# Design review: a minibinder for Immunity protein 10

## The starting design

The target is Immunity protein 10 from Weeksellaceae, possibly a single domain of it, and the binder is a 75-residue miniprotein.

Target sequence: MDITNTAKEIFINDDSLISTSIEEIKFNKDEHGETQIQITISGFSKKSKFSKIGLLFNNIVEFNFYYNSDYIFYNIEAYKLIYFDNQIYLSLDPDESTDDKSENDSDFILAKRLELLL

Starting binder: GNYSLKIEEEKDGDVHELYISIVDEDDNPAVEFYVEYTPKSWELSIIFPEQTSEYADKFKEAMEAIKEFLEKVQQ

Here is the predicted structure of the unmutated complex.
């Protein structure tokens, strides 16, 4: 299901990505030349309608992931999810001083399309 | 803790595969890496069976091994 312009409205309240776990991150270039990033997430609240989902980012514009042994990358403790200029942006280590995309955001994906996989 | 790398390469025709596991002293995986490379496509998957960050130096070693593998199979 394409959620590019509705994603922020989907992951709210009991369906929030906060306190969930990343089970897998997959980066690939398919046979058609499209670069994709898929994040498999589980550990939603028992009240959530989700148990395990995939977030499939298509038409990647930019991404950056930084590994640091001083934080738990595989748990989502904060995130920034923004639809802007016909693009979807996810940061898993956001600069919390602003709600907008920031040069100080880390662990991010900028893409043209986002699909929810159930 | 004490972590080690387990690395296995496979090739089947034009498909090149690399498997890396970062394991603890009891051989339990903390992070697993899968790389597939073909003339037309590639994949890198990183799986987190354990919720720990104590393997930091081994993660860097794994990424360097992946880089060396990709440089080799692209020649």
């Amino acid at each position: 299901m394409d959620i590019t312009n509705t994603a922020k409205e989907i992951f709210i309240n009991d369906d929030s990505l906060i306190s969930t776990s990343i089970e897998e991150i997959k980066f690939n270039k398919d046979e058609h030349g499209e670069t994709q990033i898929q994040i498999t997430i589980s550990g939603f609240s028992k009240k959530s309608k989700f148990s395990k989902i995939g977030l499939l980012f298509n038409n990647i514009v930019e991404f950056n992931f930084y590994y640091n042994s001083d934080y738990i990358f595989y748990n989502i403790e904060a995130y920034k999810l923004i639809y802007f200029d016909n693009q979807i942006y996810l940061s898993l280590d956001p600069d919390e001083s602003t709600d907008d995309k920031s040069e100080n955001d880390s662990d991010f994906i900028l893409a043209k399309r986002l699909e929810l996989l159930l | 803790g004490n972590y080690s790398l387990k690395i296995e390469e496979e090739k089947d025709g034009d498909v090149h595969e690399l498997y890396i596991s970062i394991v603890d002293e009891d051989d339990n995986p903390a992070v697993e890496f899968y790389v597939e490379y073909t003339p037309k496509s590639w994949e890198l998957s990183i799986i987190f069976p354990e919720q720990t960050s104590e393997y930091a130096d081994k993660f860097k070693e794994a990424m360097e091994a992946i880089k060396e593998f990709l440089e080799k199979v692209q020649q």

All structures and effects described here are model predictions, untested by experiment.

The binder lays its fourth strand alongside a target strand, with backbone hydrogen bonds from W42, L44, I46 and F48 to target K29, F27, I25 and E23, respectively. The following loop and helix cover an aromatic patch. Binder F48 rests against target I25, F73 and Y74, binder Q51 and T52 meet target Y74, and binder Y55, A56 and F59 gather around target Y67.

## The paired strand and its adjoining loop

The first candidate carries S45T, in the fourth strand, where the serine hydrogen-bonds to target E24. Predicted binding goes up, and this becomes the current lead. T45 packs against target E24, and binder E43 gains a salt bridge to target K26. Threonine favors strand geometry, so it may steady the pairing.

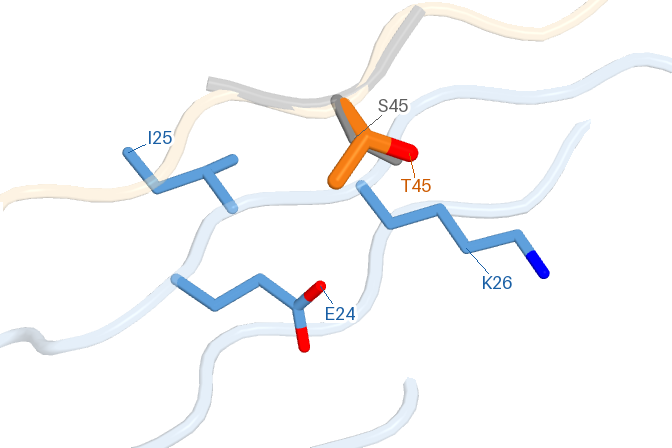
S45T beside target E24, I25 and K26, with the old side chain gray, the new one orange and target residues blue. Throughout, dashed lines are the polar contacts of just the one model drawn; the description keeps to bonds found in a majority of the models.

The next candidate combines I47A and Q51K. In the strand, I47 only grazes target E23 and E24, while Q51 in the loop lies against target Y74. The pair is predicted to strengthen binding, and both changes are kept. A47 remains a marginal contact, K51 forms a salt bridge with target E23, and binder Y55 settles against target Y67. A positive charge plausibly suits this acidic stretch, though the two changes cannot be credited separately here.

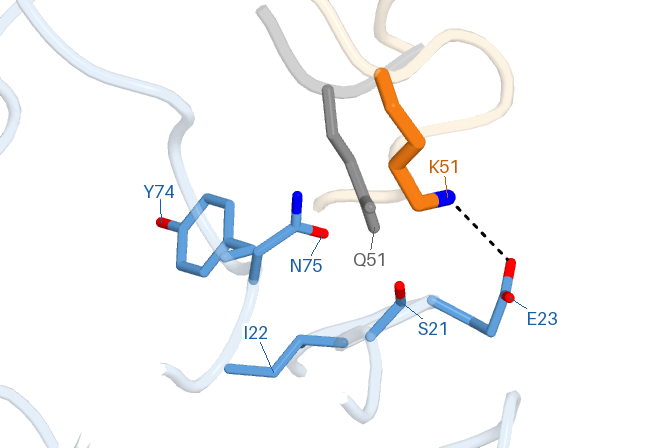
Q51K with target S21, E23 and Y74.

A47I restores the isoleucine, alongside S53A in the loop. A47 lightly touches target E23 and E24, and S53 brushes target Y67, S69 and Y71. The computed effect is unfavorable, so the current lead stands. I47 rests on target E24, A53 skims target Y71, I72 and Y74, and binder F48 picks up target I25. The added packing does not explain the decline.

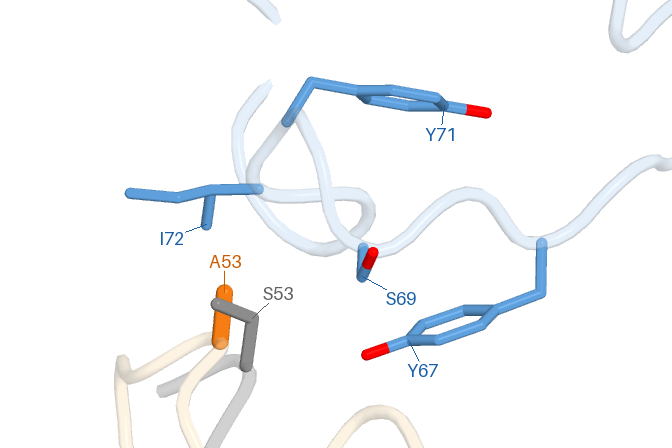
S53A near target Y67, S69, Y71 and I72.

## The aromatic contacts and the amino terminus

W42Y and A56D alter opposite ends of the interface. W42 lies across target F27, N28 and K29, and A56, in the helix, sits against target S69. Predicted binding goes down sharply, and neither change is kept. The model cannot place this binder reliably. A smaller ring may cover the strand less well, or aspartate may fit poorly where a methyl group sat.

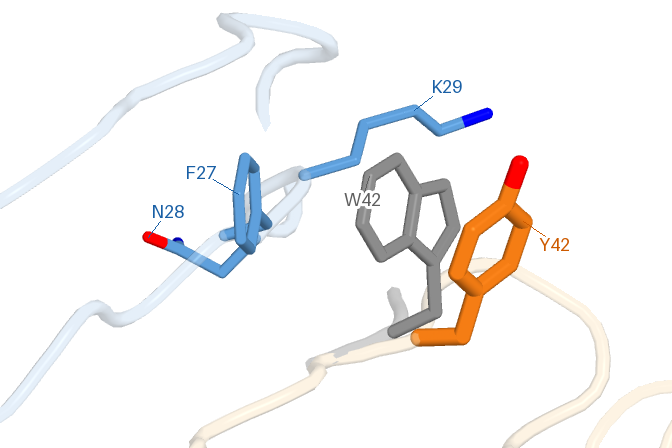
W42Y laid onto the earlier design's pose, with target F27, N28 and K29.

A47L comes with F48V. A47 has little contact with target E23 and E24, whereas F48 bonds to the backbone of target E23 and leans on target F73 and Y74. The changes greatly weaken modelled binding and are dropped. No dependable bound arrangement emerges. Valine probably cannot reach across the aromatic patch as phenylalanine does, but the leucine may also contribute.

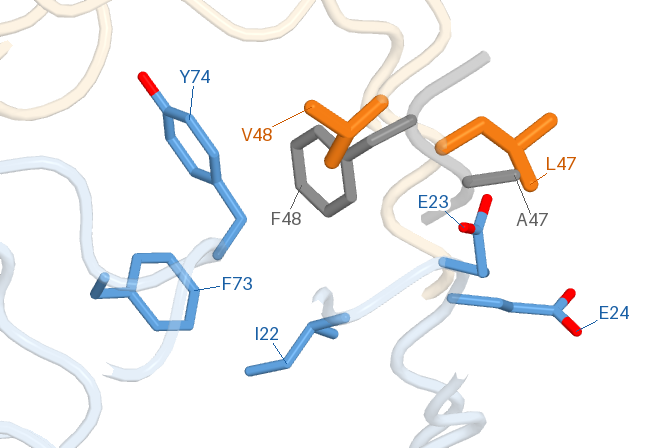
F48V and A47L with target E23, E24, F73 and Y74.

G1H adds a side chain at the binder's amino terminus, where glycine makes no lasting target contact. The prediction is essentially no effect, and the current lead keeps G1. Histidine also stays clear of the target, which likely accounts for the indifference.

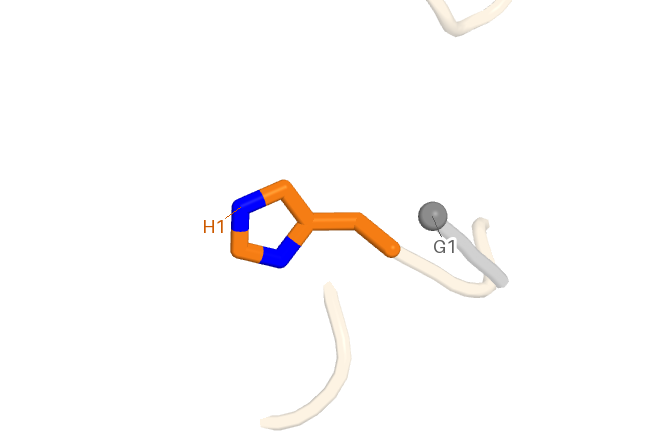
G1H, with no target residue close enough to draw.

W42E puts an acid in place of the tryptophan spanning target F27, N28 and K29. Predicted binding goes down steeply, so W42 stays. E42 forms a salt bridge with target K29 but loses the backbone bond there and the packing on target F27 and N28. The binder shifts, gaining some loop contacts while its E43 leaves target K26 and its Y55 leaves target Y67. A charge pair apparently cannot replace the broad indole ring.

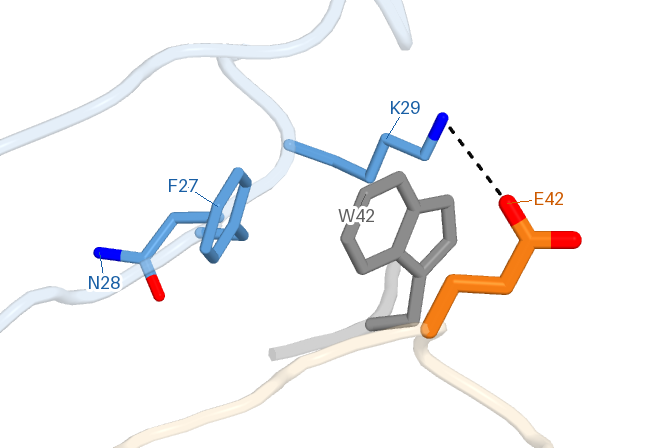
W42E beside target F27, N28 and K29.

## The helix and the supporting scaffold

E8A, in the first strand, is paired with I66V, in the helix. Neither original residue holds a target contact. Together they strengthen predicted binding considerably, and both enter the current lead. The new residues also stay off the target, but binder K51 now reaches target S21, and binder Y55 moves from target Y67 to I72. A subtle adjustment of the fold may seat the loop better, although the contacts do not show how, or which change matters.

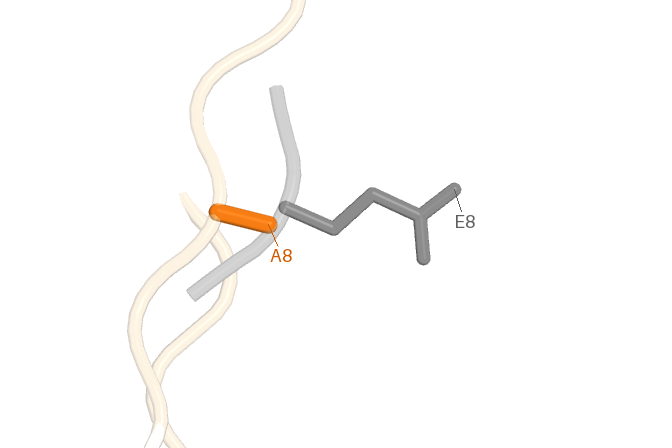
E8A, with no target residue within drawing distance.

K60I replaces a helix lysine that just reaches target Y67. The modelled effect is strongly unfavorable, and the lysine is retained. With no trustworthy placement, there are no new contacts to read. A branched, nonpolar side chain may suit this edge of the helix less well than a flexible, charged one.

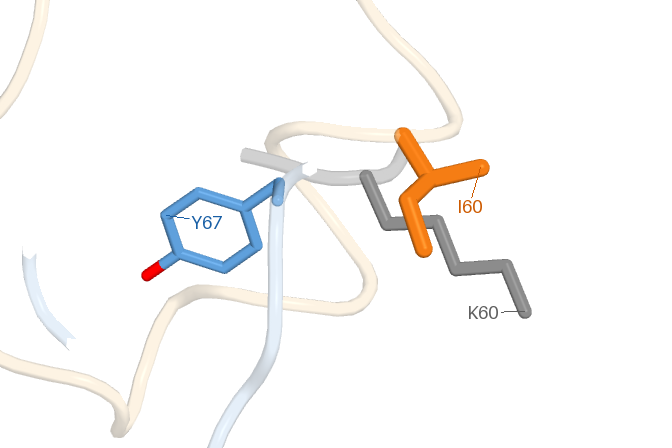
K60I near target Y67.

E32L in the third strand and E68D in the helix replace binder glutamates with no persistent target contact. Computed binding goes down markedly, and the candidate is set aside. Neither replacement engages the target, and a new hydrogen bond from binder E64 to target Y67 does not explain the loss. Aspartate's lower helix propensity is one possible cause.

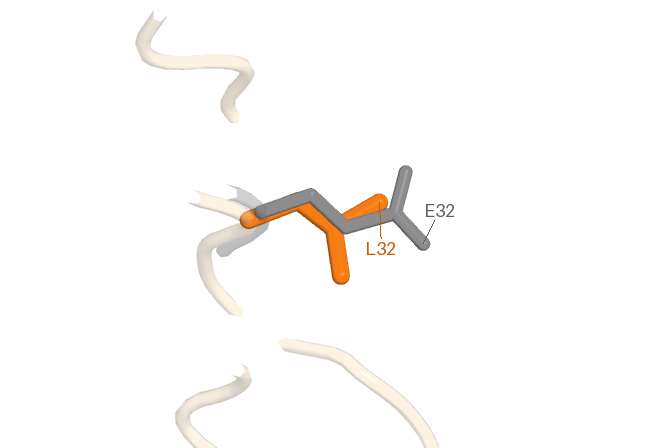
E32L, with no target residue near enough to show.

Another candidate joins D26N, at a binder loop position that does not engage the target, to K60I, where the lysine grazes target Y67. The combination is expected to weaken binding severely and is not adopted. Its position on the target is uncertain. Since K60I behaves this way alone, little can be learned about D26N.

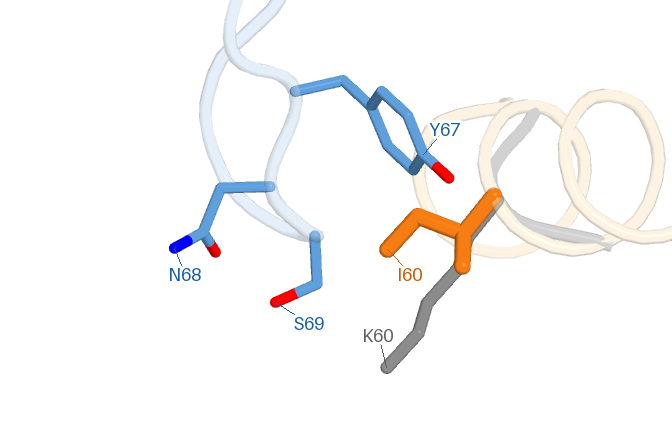
K60I overlaid on the earlier design's pose, with target Y67, N68 and S69.

A47I is then combined with K60I. In the current lead, A47 rests against target E24 and K60 brushes target Y67. The prediction is highly unfavorable, so both residues stay as they are. Again the model finds no convincing complex, and K60I could account for that without any help from I47.

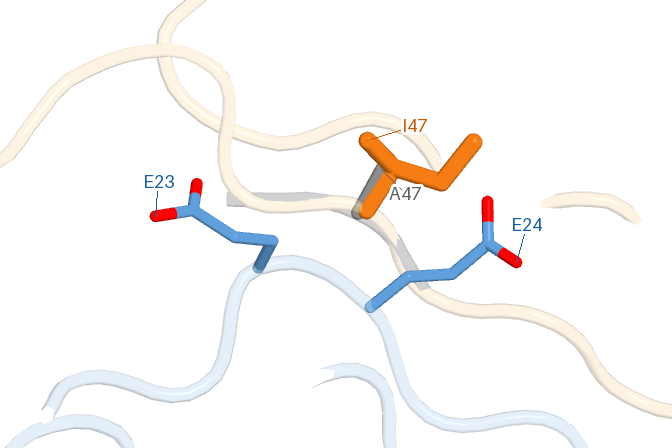
A47I placed on the earlier design's pose, beside target E23 and E24.

## The junction of loop and helix

S53A is paired with K72R. Binder S53 skims target S69, D70 and Y74, while K72, late in the helix, has no stable target contact. Predicted binding stays about level, and the current lead is unchanged. A53 keeps the same faint contacts and R72 makes none, suggesting that both positions tolerate these conservative changes.

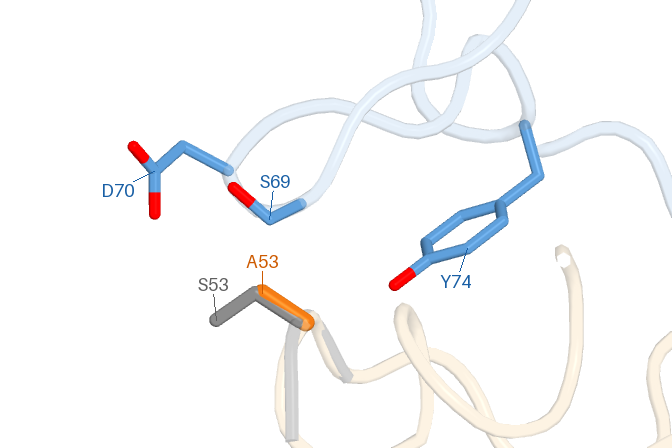
S53A with target S69, D70 and Y74.

A56N enlarges the helix alanine that sits against target S69. It substantially weakens predicted binding and is discarded. N56 loses that packing and only grazes target D70 and Y71, although binder F48 gains contact with target I22. Together with the earlier candidate containing A56D, this suggests a snug site that disfavors larger polar groups.

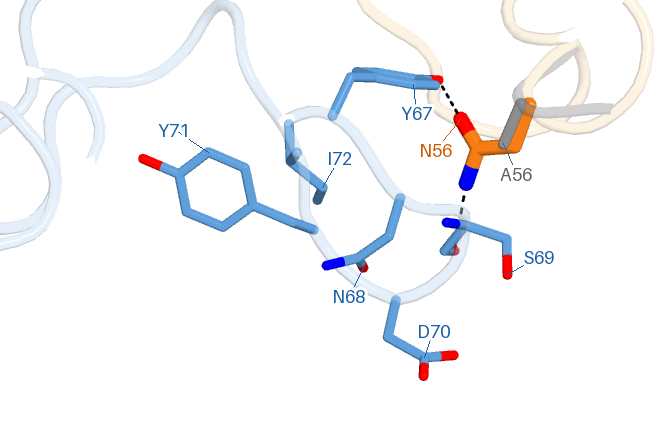
A56N beside the target loop from Y67 to I72.

S53A is also tried alone, removing the hydroxyl from a residue lightly touching target S69, D70 and Y74. It has no appreciable computed effect, and serine stays. A53 still brushes target S69 and Y74, so the hydroxyl seems dispensable. This points to A47I as the likelier liability in their earlier pairing, though the lead was different then.

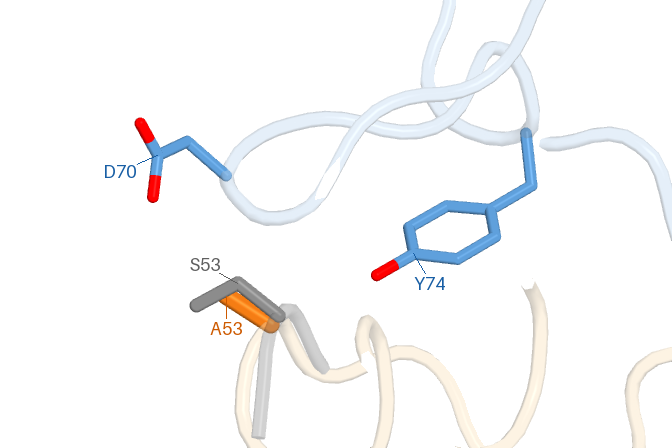
S53A near target D70 and Y74.

S53A with K60I changes two peripheral contacts, the serine by target S69, D70 and Y74 and the lysine by target Y67. Predicted binding drops a long way, and the current lead holds. The binder has no reliable placement, as in every candidate containing I60. Given the single changes, K60I is the probable cause.

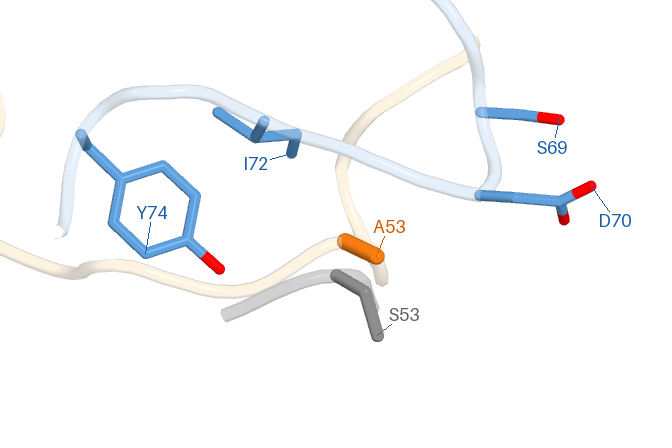
S53A among target S69, D70, I72 and Y74.

## The complete interface

The best design carries E8A, S45T, I47A, Q51K and I66V. It is predicted to bind far better than the starting design, and its interface is modelled with confidence.

Final binder: GNYSLKIAEEKDGDVHELYISIVDEDDNPAVEFYVEYTPKSWELTIAFPEKTSEYADKFKEAMEAVKEFLEKVQQ

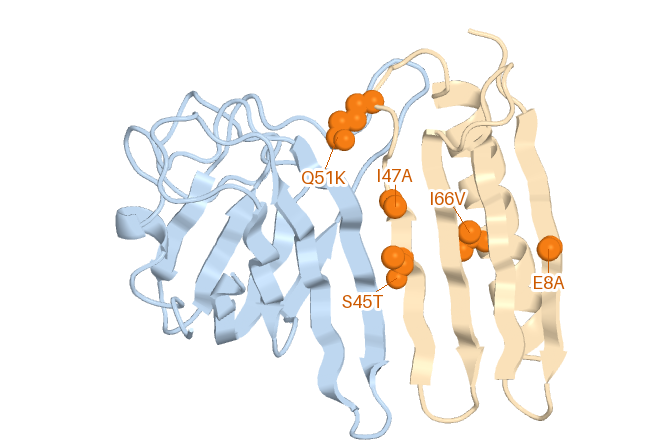
The whole final complex, with the target pale blue, the binder pale orange and side chains that differ from the start as orange spheres.

The predictions favor a binder strand paired with target E23 to K29, with a large aromatic at each end: W42 over target F27, N28 and K29, and F48 on target I72, F73 and Y74. Between them, they favor threonine at 45 and probably a small residue at 47, both facing target E24. Lysine at 51 complements target E23. Binder Y55, F59 and M63 supply nonpolar cover across target Y67, I72 and Y74, while a compact A56 fits against target S69.

Away from the interface, the predictions favor binder A8 and V66 as a pair and disfavor E32L with E68D. At the interface, they argue against an acid at 42, a larger polar residue at 56, isoleucine in place of K60, and F48V combined with A47L.